Researcher: A loop glutamate, flanked by aspartates, stands out at this acidic site on the THUMP domain of ribosomal RNA large subunit methyltransferase K/L from Pseudomonas savastanoi pv. phaseolicola. The binder is an antibody Fv.

Target: TAYRLCLWSRLANRVLLVLKRFPMKDAEDLYHGVLDVEWQDHLESDGTIAVEFSGHGSGIDNTHFGALKVKDAIVDKLRTPDGERPSVDKINPDLRVHLRLDRGEAILSLDL

Starting design: VH: QVQLVQSGAEVKKPGSSVKVSCKASGYTFTNYYINWVRQAPGQGLEWMGRVKSIIGKTDYAEKFKKRVTITADKSTSTAYMELSSLRSEDTAVYYCARSLGARGKLDYWGQGTLVTVSS VL: EIVLTQSPDFQSVTPKEKVTITCSANSAVNRMYWYQQKPDQSPKLWVHGTSYLASGVPSRFSGSGSGTDFTLTINSLEAEDAATYYCHHSSNSSSTFGGGTKVEIK

How should I read the results?

Modeller: Structures and outcomes alike are computed predictions, with no laboratory measurement behind them. H: and L: mark the heavy and light chains, each numbered sequentially, and unprefixed residues are the target's. That glutamate is Glu44. Each trial is compared with the parent, the best design so far.

Researcher: What about H:Asn31Tyr with H:Ile55Asn? The asparagine hydrogen-bonds to the Asp41 backbone, and the isoleucine grazes Leu112.

Modeller: The modelled interaction gets much weaker, and no reliable pose emerges. A ring may be too bulky beside Asp41, or an amide may suit Leu112 poorly.

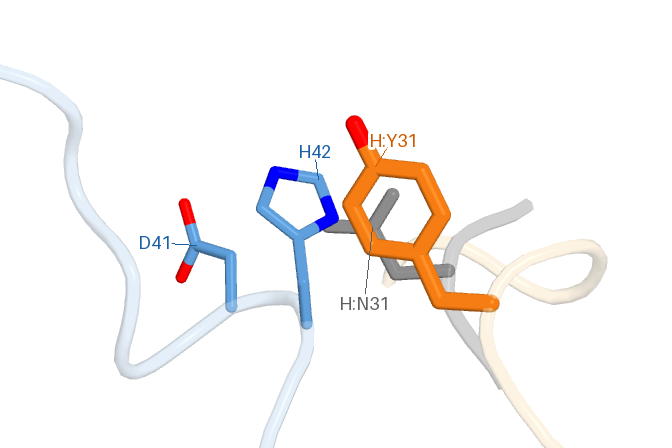
H:Asn31Tyr near Asp41 and His42, with the old side chain gray, the new one orange and target residues blue. The close-ups each come from a single predicted structure, whose polar contacts are dashed; only those that persist from model to model count as bonds in the text.

Researcher: H:Leu100, in CDR-H3, lies along Asp41, His42, Leu43 and Glu44, while L:Arg31 forms a salt bridge with Asp94. What do H:Leu100Thr and L:Arg31Leu do?

Modeller: They greatly weaken the modelled interaction, leaving the placement uncertain. Hydrophobic surface and a charge pair disappear together, so either loss could be responsible.

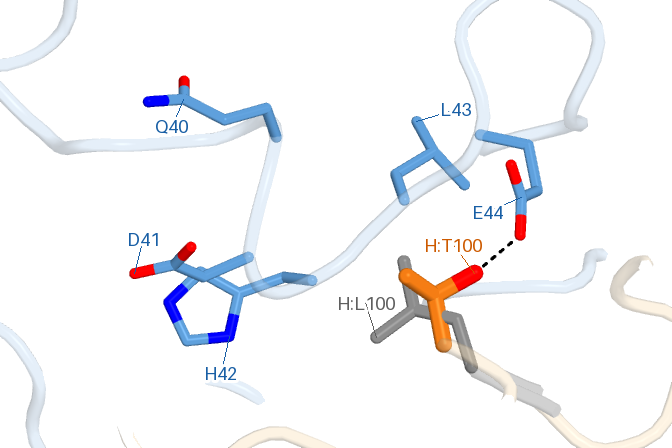
H:Leu100Thr beside the target stretch from Gln40 to Glu44.

Researcher: And L:Tyr33His with L:Thr50Arg? The tyrosine brushes Glu44, and the threonine has no consistent partner.

Modeller: The modelled interaction gets stronger, and this becomes the parent. Neither new residue keeps contact with the target, so contacts don't explain it. Extra positive charge near an acidic surface might help at a distance.

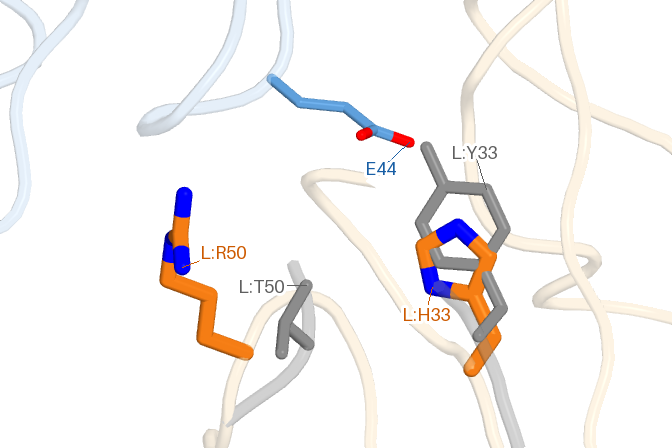
L:Thr50Arg and L:Tyr33His, shown with Glu44.

Researcher: H:Lys52 just reaches Leu112, and L:Tyr52 rests on Glu84. How do H:Lys52Leu and L:Tyr52Ile fare?

Modeller: The modelled interaction weakens. The leucine finds no lasting partner, and the isoleucine only skims Glu84. H:Ile54 also leaves Leu112, and H:Lys105 loses its backbone hydrogen bond to Glu44, suggesting a wider loosening.

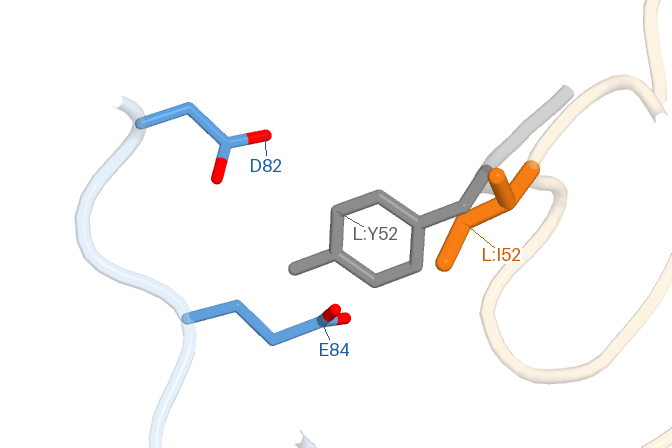
L:Tyr52Ile near Asp82 and Glu84.

Researcher: Take H:Leu100Tyr with L:Asn92Ser. The leucine covers Asp41 through Glu44, and the asparagine lightly touches the target's Asn92.

Modeller: The antibody docks differently, with a far weaker modelled interaction. The tyrosine meets Gln40 and Leu78 and hydrogen-bonds to the Lys77 backbone, while the serine holds nothing. The ring probably doesn't fit the leucine's place.

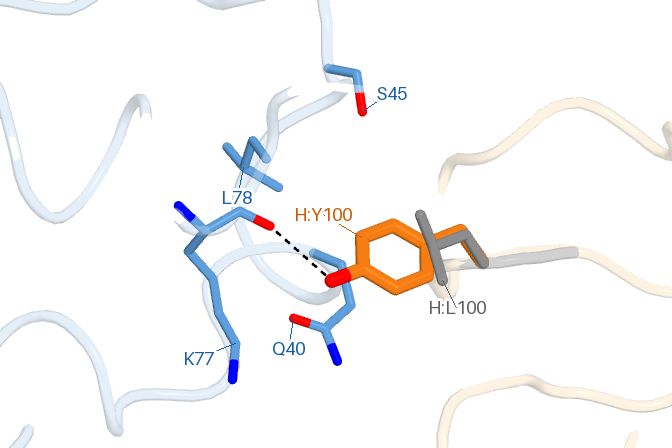
H:Leu100Tyr with Gln40, Ser45, Lys77 and Leu78, the old binder overlaid on the new pose.

Researcher: In CDR-H2, H:Ile54 leans on Leu112, which H:Lys52 grazes. What follows from H:Lys52Phe and H:Ile54Leu?

Modeller: A weaker modelled interaction. The phenylalanine takes over Leu112, and the leucine moves to Leu17. Both contacts look reasonable, so the cause is unclear, though both trials that remove this lysine give up a positive charge.

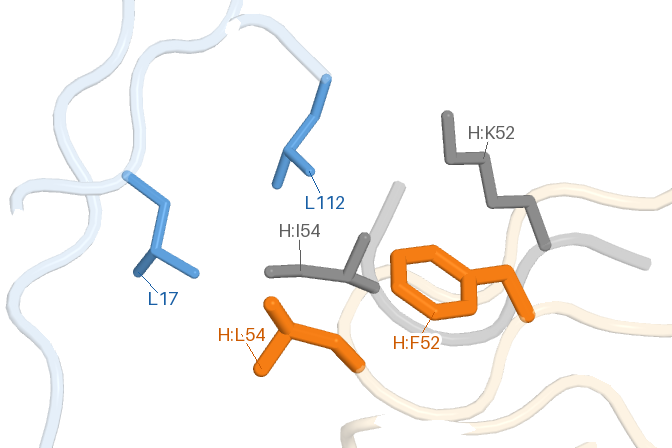
H:Ile54Leu and H:Lys52Phe near Leu17 and Leu112.

Researcher: What of H:Gly101Thr with H:Lys105Arg? The glycine has no regular contact, and the lysine holds Glu44 by a salt bridge and a backbone hydrogen bond.

Modeller: The modelled interaction strengthens, and both substitutions are carried forward. The threonine hydrogen-bonds to Glu44 and nestles against it and Asp94. The arginine lies along Glu44 and forms its salt bridge with Asp46. The pair seems to engage more of the acidic loop, with the credit shared.

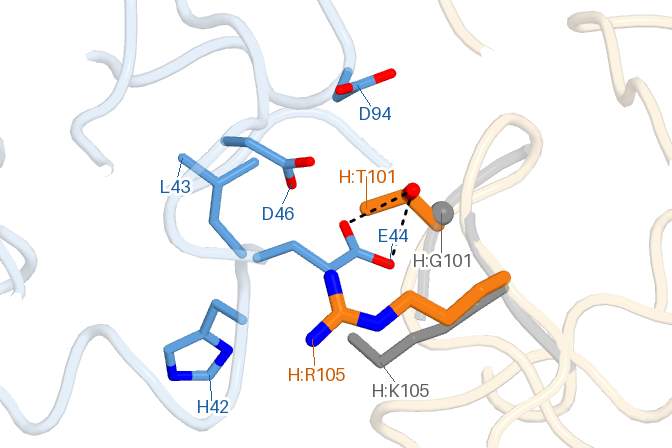
H:Gly101Thr and H:Lys105Arg among His42, Leu43, Glu44, Asp46 and Asp94.

Researcher: H:Asn31 still bonds to the Asp41 backbone, and H:Ile54 now spans Leu17 and Leu112. What happens with H:Asn31Ser and H:Ile54Thr?

Modeller: The modelled interaction becomes far weaker. The serine hardly reaches Asp41, and the threonine only brushes Tyr3. Shortening one side chain and making the other polar plausibly releases both the helix and the leucine patch.

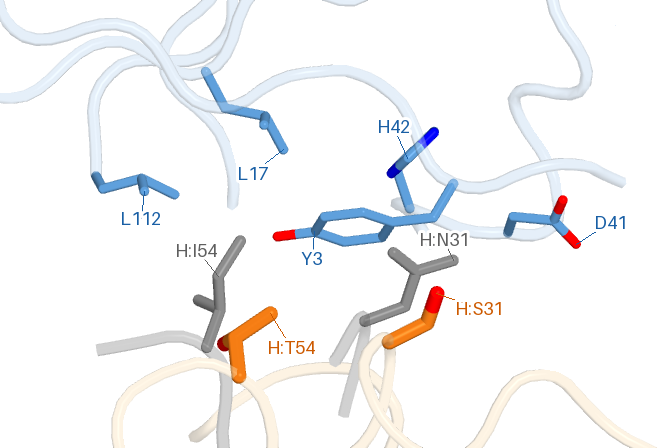
H:Ile54Thr and H:Asn31Ser with Tyr3, Leu17, Asp41, His42 and Leu112.

Researcher: How about H:Ile55Leu and H:Leu100Val? The isoleucine sits against Leu112, and the leucine against Asp41 through Glu44.

Modeller: The modelled interaction is essentially unchanged, so the parent stays. Valine keeps the same partners, and the new leucine touches Val15 as well as Leu112. H:Tyr32 gains a hydrogen bond to Asp41 as H:Asn31 loses its own. Both positions appear to tolerate another aliphatic residue.

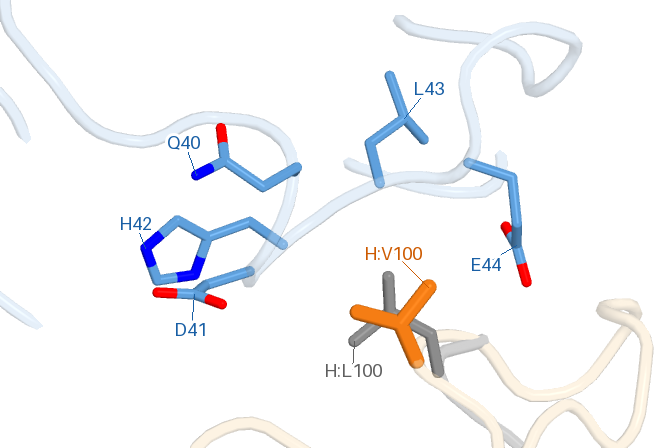
H:Leu100Val alongside Gln40 through Glu44.

Researcher: Consider H:Leu100Ile, on that same stretch, with L:His33Tyr, which restores the original residue where histidine has no stable contact.

Modeller: This pair makes the modelled interaction stronger and becomes the parent. The isoleucine covers His42, Leu43 and Glu44 and adds a backbone hydrogen bond to Glu44, while the tyrosine grazes Asp46. H:Thr101 reaches Leu43, and H:Tyr32 replaces H:Asn31 in hydrogen-bonding to Asp41. Isoleucine's branching may seat the loop better, though the tyrosine could contribute.

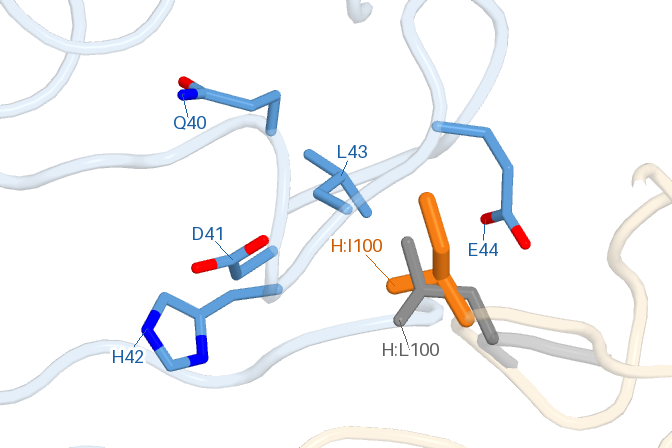
H:Leu100Ile alongside Gln40 through Glu44.

Researcher: H:Gly104 is just within reach of Glu44, and L:Tyr52 now lies across Asp82, Gly83 and Glu84. What comes of H:Gly104Leu with L:Tyr52Phe?

Modeller: A much weaker modelled interaction, with no dependable pose. Leucine may crowd CDR-H3 or prevent a turn that glycine allows, but the missing tyrosine hydroxyl could also matter.

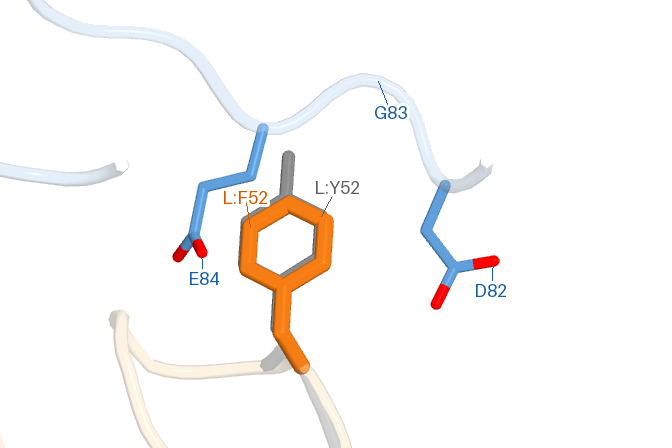
L:Tyr52Phe with Asp82, Gly83 and Glu84, the variant overlaid on the parent's pose.

Researcher: And H:Thr101Lys with H:Arg105Asp? The threonine touches Leu43 and Asp94 and bonds to Glu44 through side chain and backbone. The arginine lies on Glu44 and pairs with Asp46.

Modeller: The modelled interaction weakens sharply, and the complex has no trustworthy arrangement. Aspartate would face like charges, and lysine may be too long for the threonine's niche.

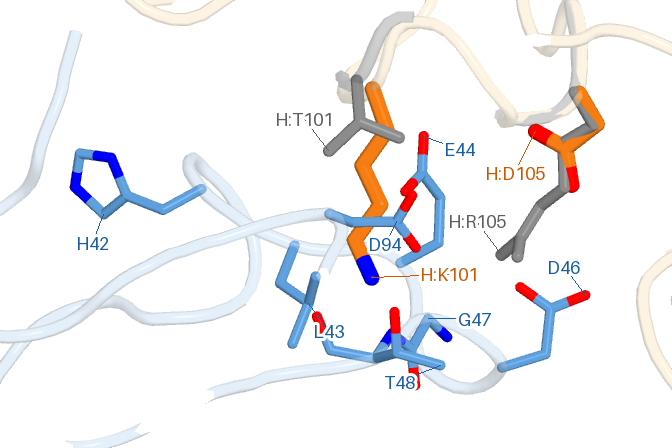
H:Thr101Lys and H:Arg105Asp near Glu44, Asp46 and Asp94, the variant overlaid on the parent's pose.

Researcher: What if those same residues, set against Glu44 and its neighbours, become H:Thr101Ser and H:Arg105Ser?

Modeller: Here the modelled interaction is far weaker. H:Ser101 keeps only Asp94. H:Ser105 hydrogen-bonds to Glu44, but the Asp46 salt bridge is gone, as are the hydrogen bonds from H:Ile100 and H:Tyr32. Small hydroxyl side chains apparently cannot replace the lost bulk and charge.

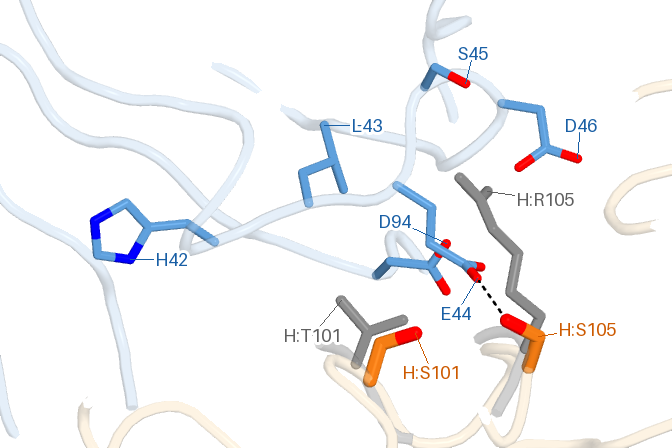
H:Thr101Ser and H:Arg105Ser near Leu43, Glu44, Asp46 and Asp94.

Researcher: H:Arg105Lys and L:Arg50Thr both restore starting residues. The first arginine bridges to Asp46, and the second has no persistent contact. What is the effect?

Modeller: The modelled interaction gets much weaker. Lysine pairs with Glu44 instead of Asp46, the threonine stays unengaged, and H:Ile100 and H:Thr101 lose their backbone bonds to Glu44. Arginine at H:105 may support that network, although the charge lost at L:50 may also count.

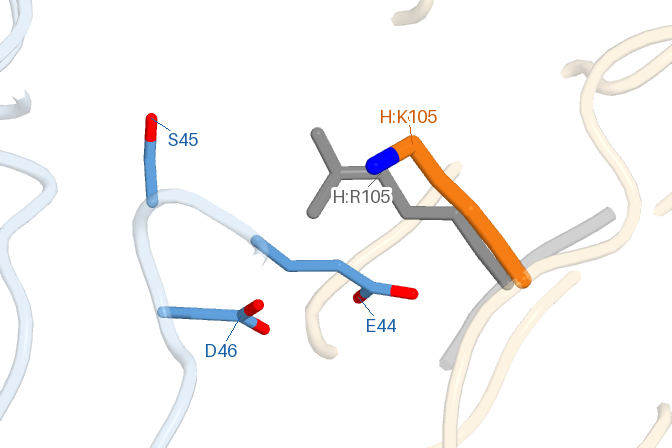
H:Arg105Lys beside Glu44, Ser45 and Asp46.

Researcher: H:Tyr32 rests against Asp41 and hydrogen-bonds to it, while H:Arg105 engages Glu44 and Asp46. How does the exchange H:Tyr32Arg with H:Arg105Tyr turn out?

Modeller: It leaves the modelled interaction far weaker. H:Arg32 forms a salt bridge with Asp41 and bonds to the Gln40 and Asp41 backbones. H:Tyr105 touches Glu44 and Asp46 without a charge, and H:Ile54 slips off Leu17. The new salt bridge seemingly cannot make up for what is lost.

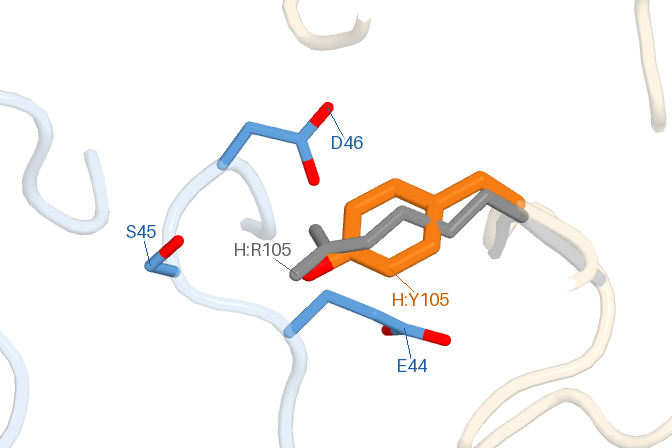
H:Arg105Tyr beside Glu44, Ser45 and Asp46.

Researcher: What about H:Ile100Arg and L:Tyr52Arg? The isoleucine covers His42 through Glu44, and the tyrosine covers Asp82 through Glu84.

Modeller: The modelled interaction is greatly weakened, with no convincing pose. Despite the nearby acids, these positions probably depend on close-fitting surfaces that a long, flexible side chain supplies poorly.

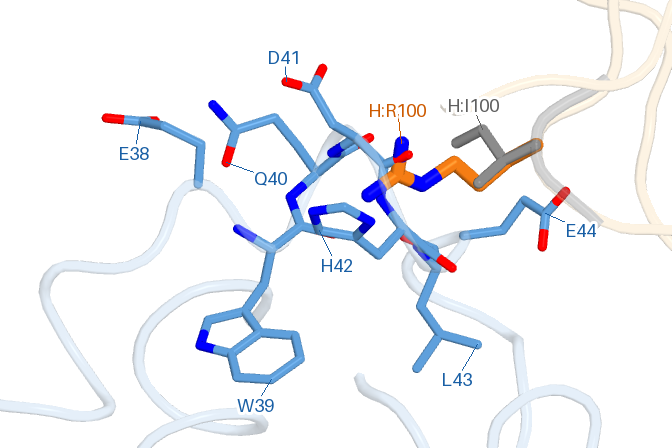
H:Ile100Arg with Glu38 through Glu44, the variant overlaid on the parent's pose.

Researcher: H:Arg103 and L:Arg31 both form salt bridges with Asp94. The former also bonds to Thr48 and the Asn92 backbone, and the latter touches Asp46. What do H:Arg103Phe and L:Arg31Tyr give?

Modeller: A far weaker modelled interaction and no credible placement. Aromatic rings offer Asp94 no countercharge, and phenylalanine cannot donate those hydrogen bonds, which likely explains it.

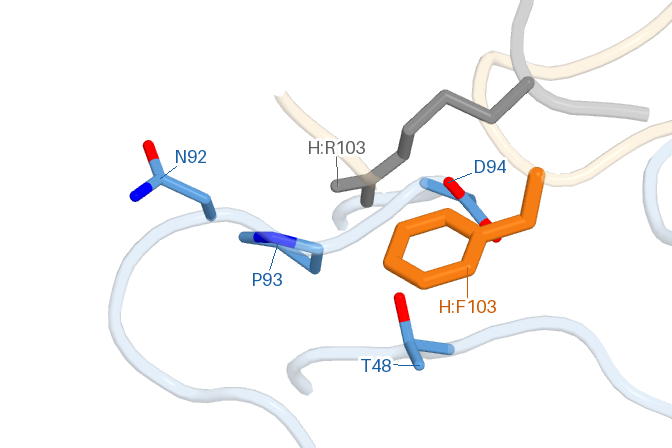
H:Arg103Phe with Thr48, Asn92, Pro93 and Asp94.

Researcher: And L:Arg31Val with L:Gly49Arg? That arginine contacts Asp46 and Asp94, and the glycine's backbone hydrogen-bonds to Asp46.

Modeller: The modelled interaction weakens greatly. Valine loses touch with the target, while L:Arg49 bonds to the Asp46 backbone and takes over the Asp94 salt bridge. However, H:Ile100 loses its bond to Glu44, H:Thr101 leaves Leu43, and H:Tyr32 loses its bond to Asp41. Supplying the charge from here may shift the heavy chain.

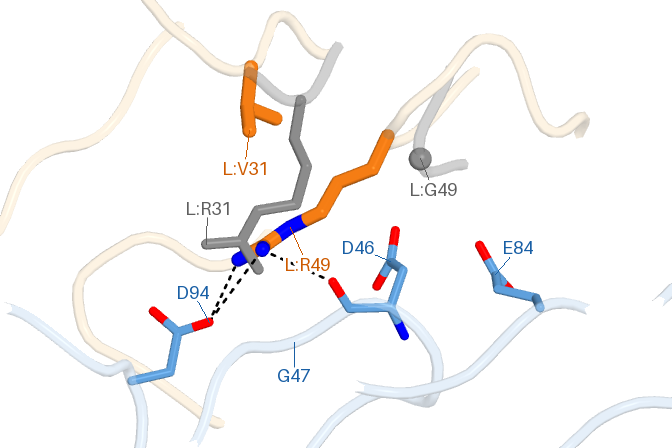
L:Gly49Arg and L:Arg31Val with Asp46, Gly47, Glu84 and Asp94.

Researcher: Which design comes out best overall?

Modeller: The parent carrying H:Leu100Ile, H:Gly101Thr, H:Lys105Arg and L:Thr50Arg, with L:Tyr33 restored. Its modelled interaction is far stronger than the starting design's, and its interface is predicted with confidence.

Final design: VH: QVQLVQSGAEVKKPGSSVKVSCKASGYTFTNYYINWVRQAPGQGLEWMGRVKSIIGKTDYAEKFKKRVTITADKSTSTAYMELSSLRSEDTAVYYCARSITARGRLDYWGQGTLVTVSS VL: EIVLTQSPDFQSVTPKEKVTITCSANSAVNRMYWYQQKPDQSPKLWVHGRSYLASGVPSRFSGSGSGTDFTLTINSLEAEDAATYYCHHSSNSSSTFGGGTKVEIK

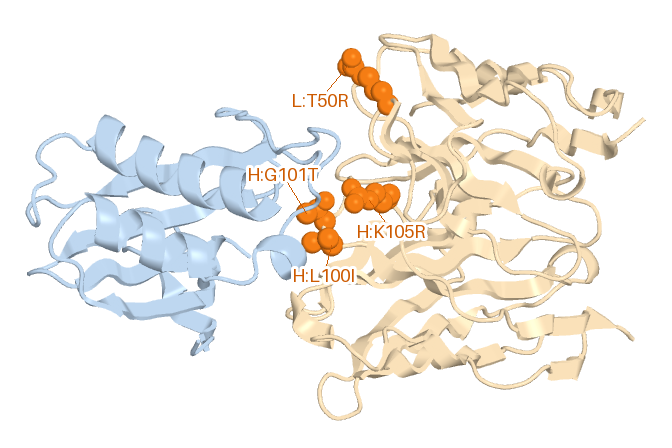
The final complex, with the target pale blue, the binder pale orange and side chains that differ from the start as orange spheres.

Researcher: So what does this target want from a binder?

Modeller: The predictions favor a close fit around Glu44, surrounded by well-placed positive charges. H:100 suits an aliphatic residue, with isoleucine in the best design, and threonine at H:101 supplies both packing and hydrogen bonds. Arginine is favored at H:105 for Asp46, and at H:103 and L:31 for Asp94.

Around that core, they favor H:Asn31 and H:Tyr32 against Asp41, aliphatic side chains at H:54 and H:55 on the patch around Leu112, and L:Tyr52 across Asp82 through Glu84. H:Lys52, L:Arg50 and the glycines at H:104 and L:49 are worth keeping, though substitutions always come in pairs, leaving individual roles uncertain.

The predictions argue against polar or bulky residues at H:100, polar replacements at the leucine patch, and removing or relocating the arginines that meet Asp46 and Asp94. Even on this acidic surface, added charge appears unhelpful where it displaces a close fit.